Side-chain requirements for a minibinder against a bacterial GYD family protein

The site considered here, on a bacterial GYD family protein, poses a problem of mixed chemistry. Its helices, strands and loops present aromatic and aliphatic groups among charged and hydroxyl-bearing ones, so a binder must cover nonpolar surface while compensating the polar groups that it deprives of water.

Target sequence: MSEFVMLTRLSANAVHLPMALEELEKKIMAQIRSECPRVEWLHSYAILGPYDYMDIFRAPDDADAFKVATIIRSYGYAHTEIWGAKEWQAFKALIRDLSREQ

Starting design, a helical minibinder of 79 residues: SIKRRLLQQYVDAVIALVRFQKENLEDIDEPANQRRVSRHIKRIFRILAKIFAAGVSFYQMDRFMEAHGSRRVDEVLAS

The two are predicted to dock like this:
Amino acid sequence: MSEFVMLTRLSANAVHLPMALEELEKKIMAQIRSECPRVEWLHSYAILGPYDYMDIFRAPDDADAFKVATIIRSYGYAHTEIWGAKEWQAFKALIRDLSREQ
Amino acid sequence: SIKRRLLQQYVDAVIALVRFQKENLEDIDEPANQRRVSRHIKRIFRILAKIFAAGVSFYQMDRFMEAHGSRRVDEVLAS
């Protein structure tokens, strides 16, 4: 299992969304649970910057992570990209293991 | 090239699903509509598996979608 950071930016077309944004979010998350059962959702944030949302999830591989992006893109109201990530304490533990002499 | 053909197939399949969901969004939860959405998604996932098997990176996919997909998605939603 690997961790991924997904950055999402609402498109200009989101002003024309015919339902509440929260309602769309619920539909998307239900589809992700149904179509991507190996994905484990960890955190979601609204953020200030060139992206509107940041989500952190686990998935077995890159293909499963990109399935999540596909579902979000399929509504047409948002653009996404996905970065591989390692939680900071886990990254430090990896570095310590590489440095051990035994 | 085979990578470009697969990426174009991905974009076309995503556009088809965007159109279907735009046209049916208010009653998308109806069982018949959910079956159609699932069929679209499964087709896209099969294309995605071929894309990664061909060695296409996330960056290449994101750049292709931006260059060749985003305008088409916007046109569907504006129509």

All structures and effects on binding described here are computed predictions, and none is measured. Each variant is made from, and compared with, the incumbent, meaning the best design up to that point. Swaps are always in the binder.

1. Tyrosine in place of Leu77 appears severely detrimental to predicted binding. The leucine, in the binder's third helix, rests against target Asn13, Gly76 and Tyr77. The variant cannot be placed reliably on the target, so its contacts are unknown, although a large, rigid ring may simply not fit against these loops.

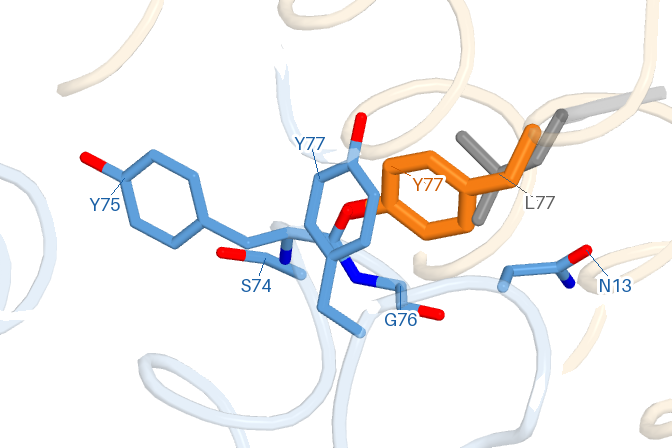
Tyrosine (orange) in place of Leu77 (gray), overlaid on the earlier design's pose, with target Asn13, Gly76 and Tyr77 (blue). These views use one predicted model apiece and draw its polar contacts as dashes; the discussion ignores those that don't recur across predictions.

2. The mutant with alanine in place of Lys42 should bind the target much as the incumbent does. The lysine, in the second helix, forms a salt bridge with target Glu35, whereas alanine makes no persistent contact. The bridge seems dispensable, perhaps because water solvates these charges about as well as they stabilize each other. The swap is not retained.

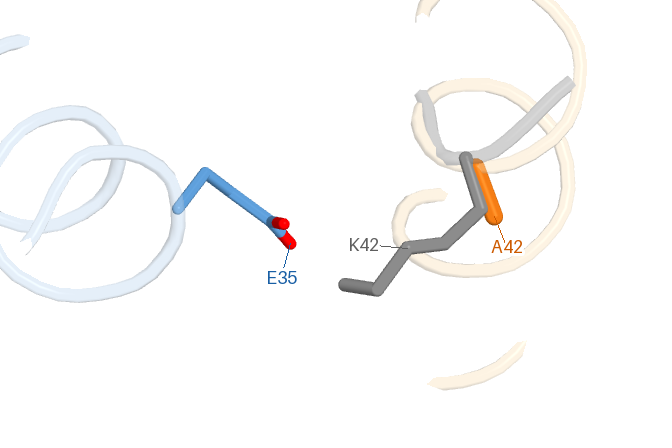
Alanine in place of Lys42, with target Glu35.

3. Our model suggests that proline in place of Phe45 greatly hinders recognition of the target. The phenylalanine lies against target Glu35, Lys67 and Thr70, and no dependable arrangement of the complex emerges for the variant. Proline removes the aromatic surface and, lacking an amide hydrogen, probably also disrupts the second helix.

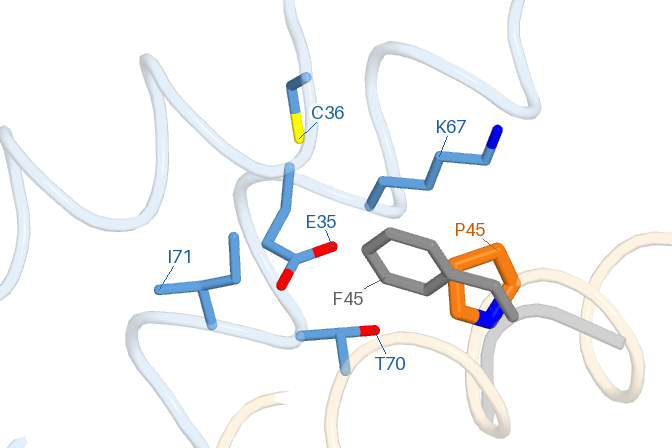
Proline in place of Phe45, overlaid on the earlier design's pose, with target Glu35, Lys67 and Thr70.

4. One would expect the variant with isoleucine in place of Leu77 to bind the target more tightly than the incumbent. Isoleucine meets the same target residues, Asn13, Gly76 and Tyr77, while binder Val18 loses touch with target Gly76. The contacts do not explain the gain, though branching nearer the backbone may fit these loops better. This variant becomes the incumbent.

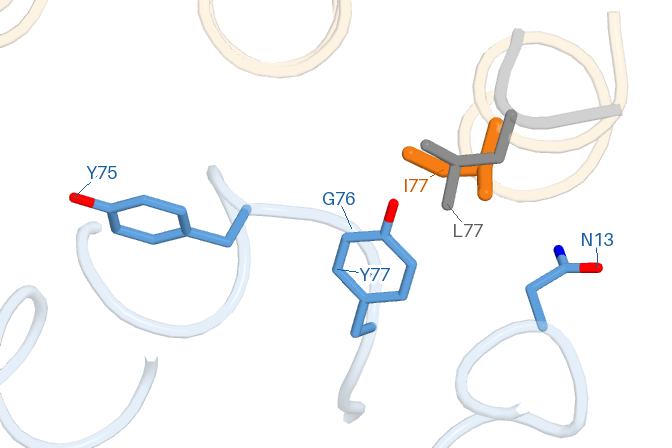
Isoleucine in place of Leu77, with target Asn13, Gly76 and Tyr77.

5. Glutamate in place of Asp29 appears inconsequential for predicted binding. Either acid reaches from the binder's loop to form a salt bridge with target Lys27, whose flexibility presumably accommodates the extra methylene. An added contact between binder Tyr10 and target Thr70 brings no evident advantage, and Asp29 stays.

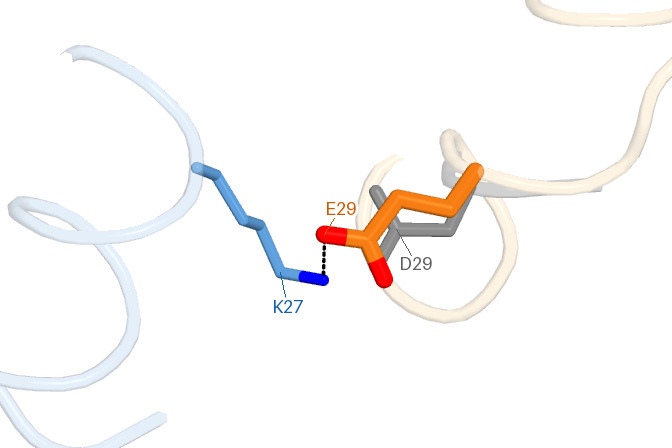
Glutamate in place of Asp29, with target Lys27.

6. With tryptophan in place of Tyr10, the mutant is expected to bind about as well as the incumbent. The tyrosine, in the first helix, touches target Phe66 and hydrogen-bonds to target Thr70 and Arg73; tryptophan keeps only the Phe66 contact. Either those bonds matter little, or new contacts of binder Val18 and Gln21, with target Gly76 and Ser74 respectively, offset their loss. Tyr10 is kept.

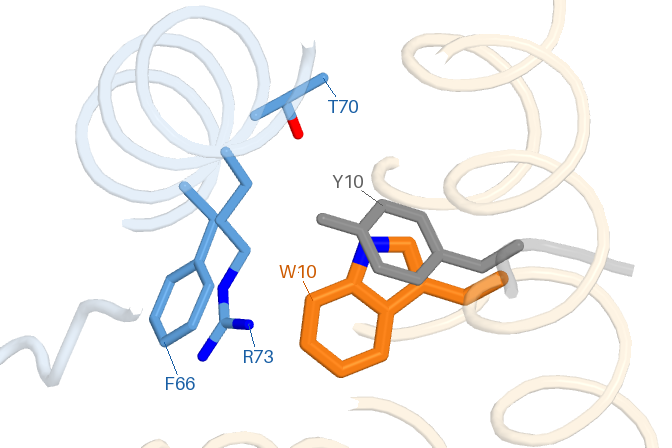
Tryptophan in place of Tyr10, with target Phe66, Thr70 and Arg73.

7. Our model suggests that asparagine in place of Gln21 greatly enhances recognition of the target. From the first helix, either amide hydrogen-bonds to the backbone and side chain of target Ser74 and leans on target Tyr75. Elsewhere, binder Val73 gains contact with target His79. The unchanged local partners leave so large a gain unexplained, though a shorter side chain may sacrifice less freedom in making the same bonds. Asn21 is carried forward with Ile77.

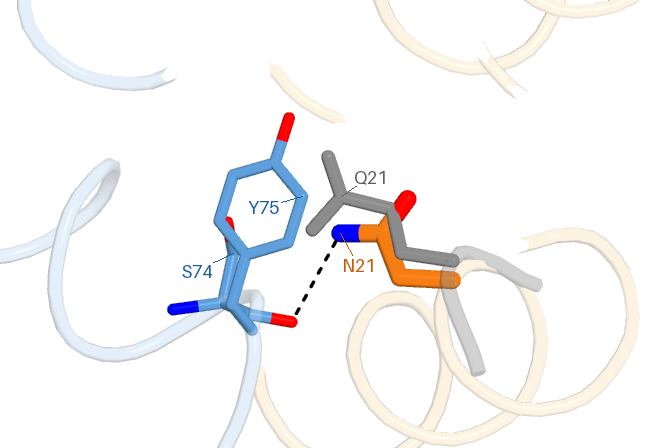
Asparagine in place of Gln21, with target Ser74 and Tyr75.

8. One would expect serine in place of Asp62 to make binding far weaker than the incumbent's. This third-helix aspartate forms a salt bridge with target Arg73, hydrogen-bonds to the backbone of target Ile82, and touches target Phe66 and the like-charged Glu81. Serine only grazes Phe66 and Arg73, and losses elsewhere include the bridge from binder Arg63 to target Glu81. The carboxylate seems to anchor this helix despite the neighbouring acid.

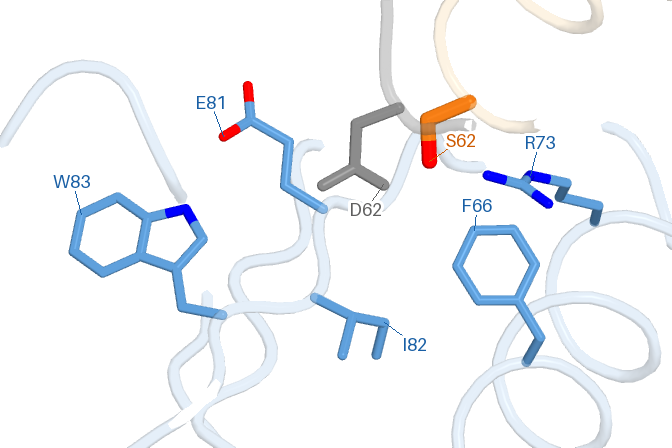
Serine in place of binder Asp62, with target Phe66, Arg73, Glu81 and Ile82.

9. Leucine in place of Asp74 appears detrimental to predicted binding. The aspartate, late in the third helix, hydrogen-bonds to target Ser11 and His79 and shares a backbone hydrogen bond with target Asn13. Leucine merely rests against Asn13, and binder Ser70 and Val73 no longer lie against target His79. Hydrocarbon is probably a poor substitute for an acceptor among these polar groups.

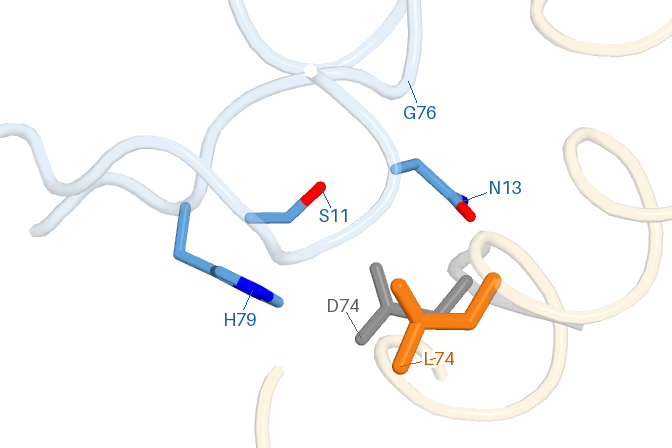
Leucine in place of Asp74, with target Ser11, Asn13 and His79.

10. The mutant with tryptophan in place of Phe45 should roughly match the incumbent in predicted affinity. On the target, the larger ring keeps Lys67 and Thr70 and exchanges Glu35 for Ile71. Binder Ser38 and Lys42 also lose their polar links to Glu35. The position seems to accept either aromatic residue, and Phe45 remains.

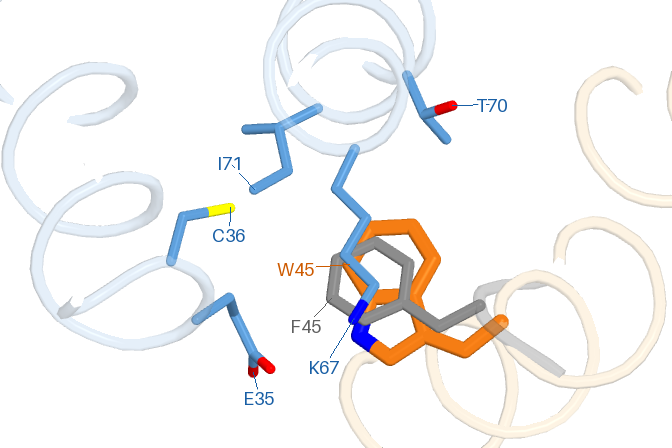
Tryptophan in place of Phe45, with target Glu35, Lys67, Thr70 and Ile71.

11. Our model suggests that tyrosine in place of Val18 strongly hinders recognition of the target. The first-helix valine touches target Ser74, and tyrosine extends that contact to target Tyr75 and Gly76. Although further contacts form elsewhere, target Arg73 loses its hydrogen bond with binder Tyr10 and its salt bridge with binder Asp62. The bulky ring may shift the binder, adding surface at the expense of more valuable interactions.

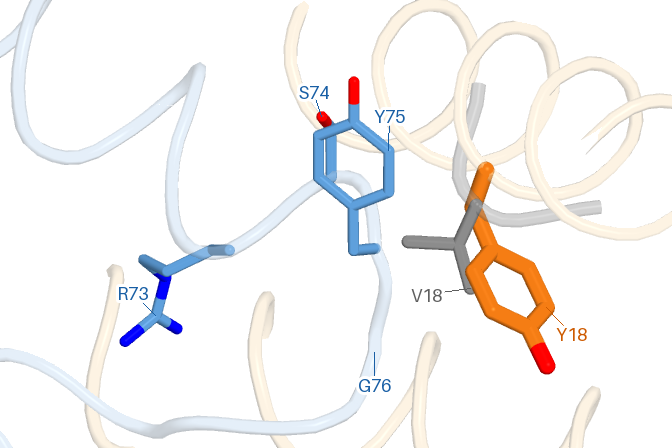
Tyrosine in place of Val18, with target Arg73, Ser74, Tyr75 and Gly76.

12. One would expect the variant with leucine in place of Asp62 to bind far more weakly than the incumbent. Leucine resembles aspartate in shape but can neither pair with target Arg73 nor bond to the backbone of target Ile82. It only brushes these residues and target Phe66 and Glu81. Taken with the serine result, this points to a need for the carboxylate itself.

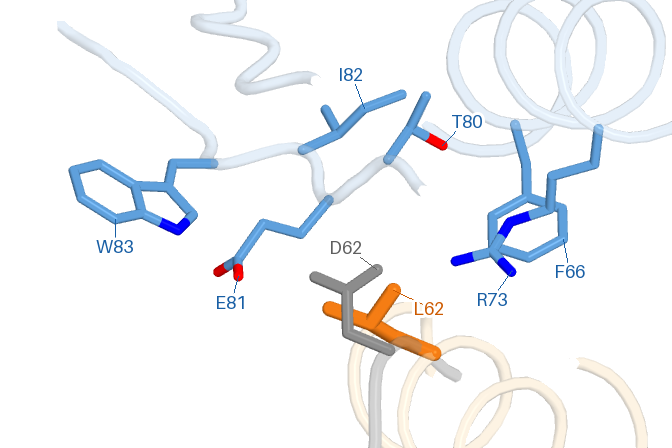
Leucine in place of binder Asp62, with target Phe66, Arg73, Glu81 and Ile82.

13. Tyrosine in place of Asp74 appears detrimental to modelled binding. Like leucine, it lies against target Asn13 without reproducing the hydrogen bonds to target Ser11 and His79. Binder Ile77 gains contact with target His16, but binder Arg63 loses its bridge to target Glu81. That such different replacements fare alike suggests that the aspartate's polar bonds are what matter.

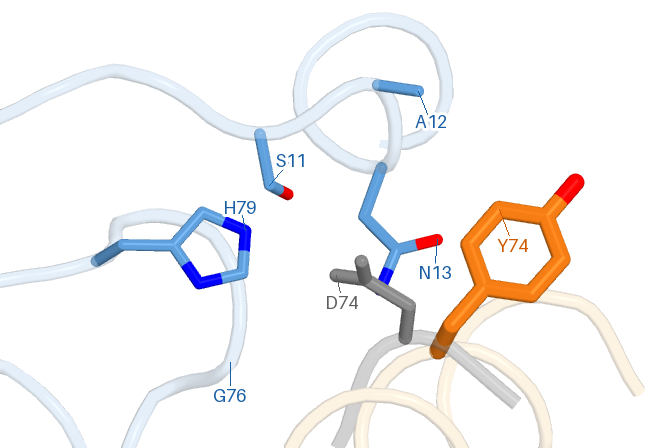
Tyrosine in place of Asp74, with target Ser11, Asn13 and His79.

14. The mutant with asparagine in place of Phe58 is predicted to bind the target far more avidly than the incumbent. The phenylalanine, early in the third helix, contacts target Phe4, Asp62, Phe66, Ile82, Trp83 and Gly84, of which asparagine keeps only Phe66. A shrinking footprint does not itself explain the gain. Possibly the ring crowds the target's strand or shields polar groups from water, and a small amide relieves this. Asn58 joins the incumbent.

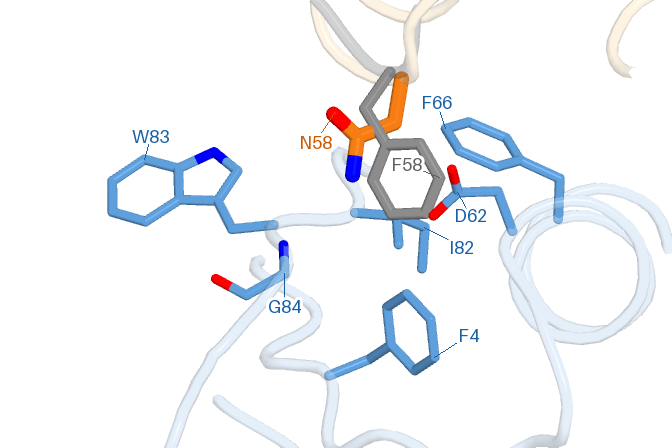
Asparagine in place of Phe58, with target Phe4, Asp62, Phe66, Ile82 and Trp83.

15. Our model suggests that leucine in place of Asp62, now alongside Asn58, greatly hinders recognition of the target. Leucine here settles against target Phe66 and Glu81, but the aspartate's links to target Arg73 and Ile82 are gone, as is the bridge from binder Glu66 to target Arg9. Binder Asn58 takes up a hydrogen bond to the Ile82 backbone without rescuing the variant, which suggests that the charge pairing is especially important.

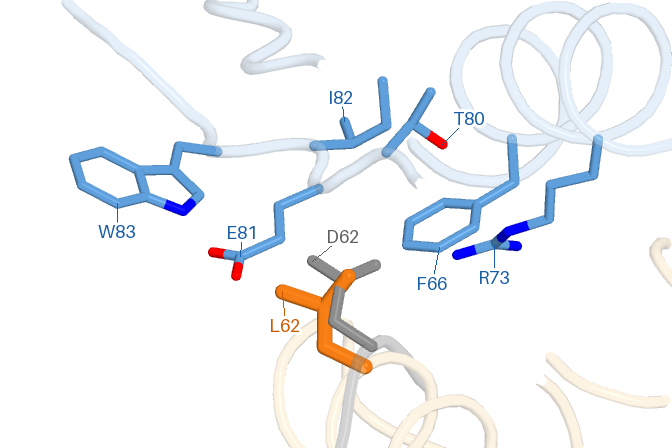
Leucine in place of binder Asp62, with target Phe66, Arg73, Glu81 and Ile82.

16. One would expect the variant with tyrosine in place of Met65 to bind about as tightly as the incumbent. Either side chain extends from the third helix to lie against target Arg73, so the ring seems to add little. The hydrogen bond between binder Ser70 and target His79 lapses at no apparent cost, and Met65 is kept.

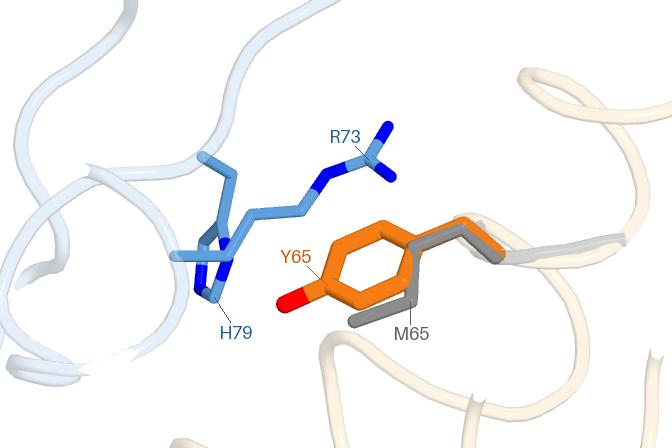
Tyrosine in place of Met65, with target Arg73 and His79.

17. Asparagine in place of Ser70 appears inconsequential for predicted binding. At this third-helix position, each residue touches target His79 and hydrogen-bonds to it. Hydroxyl and amide seem interchangeable here, and the incumbent stands.

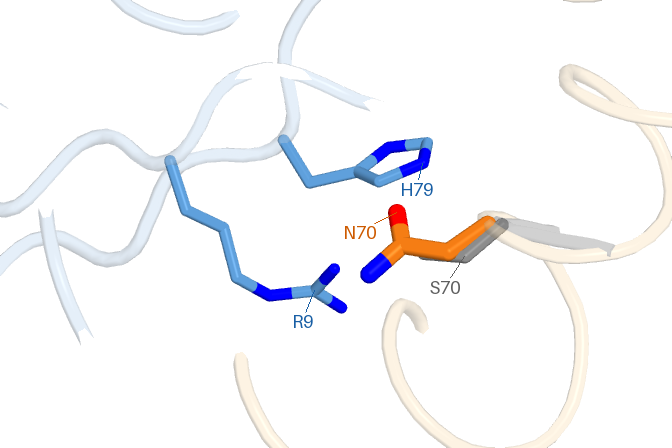
Asparagine in place of Ser70, with target Arg9 and His79.

The best design overall carries isoleucine in place of Leu77 and asparagine in place of both Gln21 and Phe58. Its interface is modelled with confidence, and it is predicted to bind far better than the starting design.

Final sequence: SIKRRLLQQYVDAVIALVRFNKENLEDIDEPANQRRVSRHIKRIFRILAKIFAAGVSNYQMDRFMEAHGSRRVDEVIAS

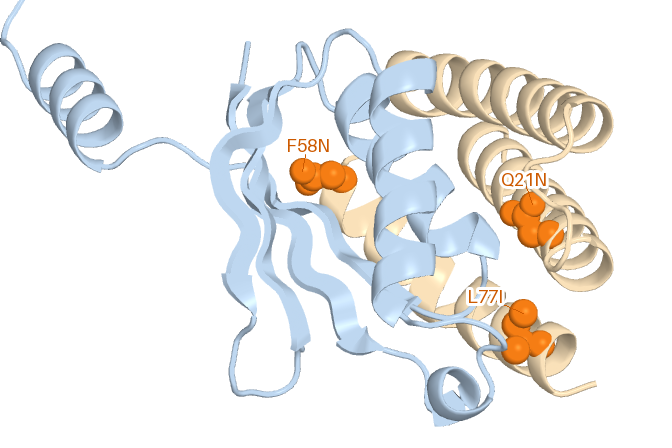
The final complex, with the target pale blue, the binder pale orange and the side chains that differ from the start as orange spheres.

The predictions favor a binder that meets this target's polar groups with short, well-placed side chains. Aspartate is preferred at binder position 62, facing target Arg73 and the Ile82 backbone, and at position 74, facing target Ser11, Asn13 and His79. Asparagine is favored at position 21, against target Ser74, and at position 58, beside target Phe66. The preferred nonpolar support comes from an aromatic ring at position 45, over target Lys67 and Thr70, and from compact, branched residues at the target's Ser74 to Tyr77 stretch: valine at binder position 18 and isoleucine at 77. Binder Leu48, Phe52 and Met61 also cover target Phe66, although no variant tests them.

Binder positions 10, 29, 42, 65 and 70 tolerate the swaps examined. The predictions argue against removing either anchoring aspartate, putting proline at position 45, or placing bulky rings at positions 18, 58 and 77. At this site, a side chain that touches more of the target can still lower the expected affinity.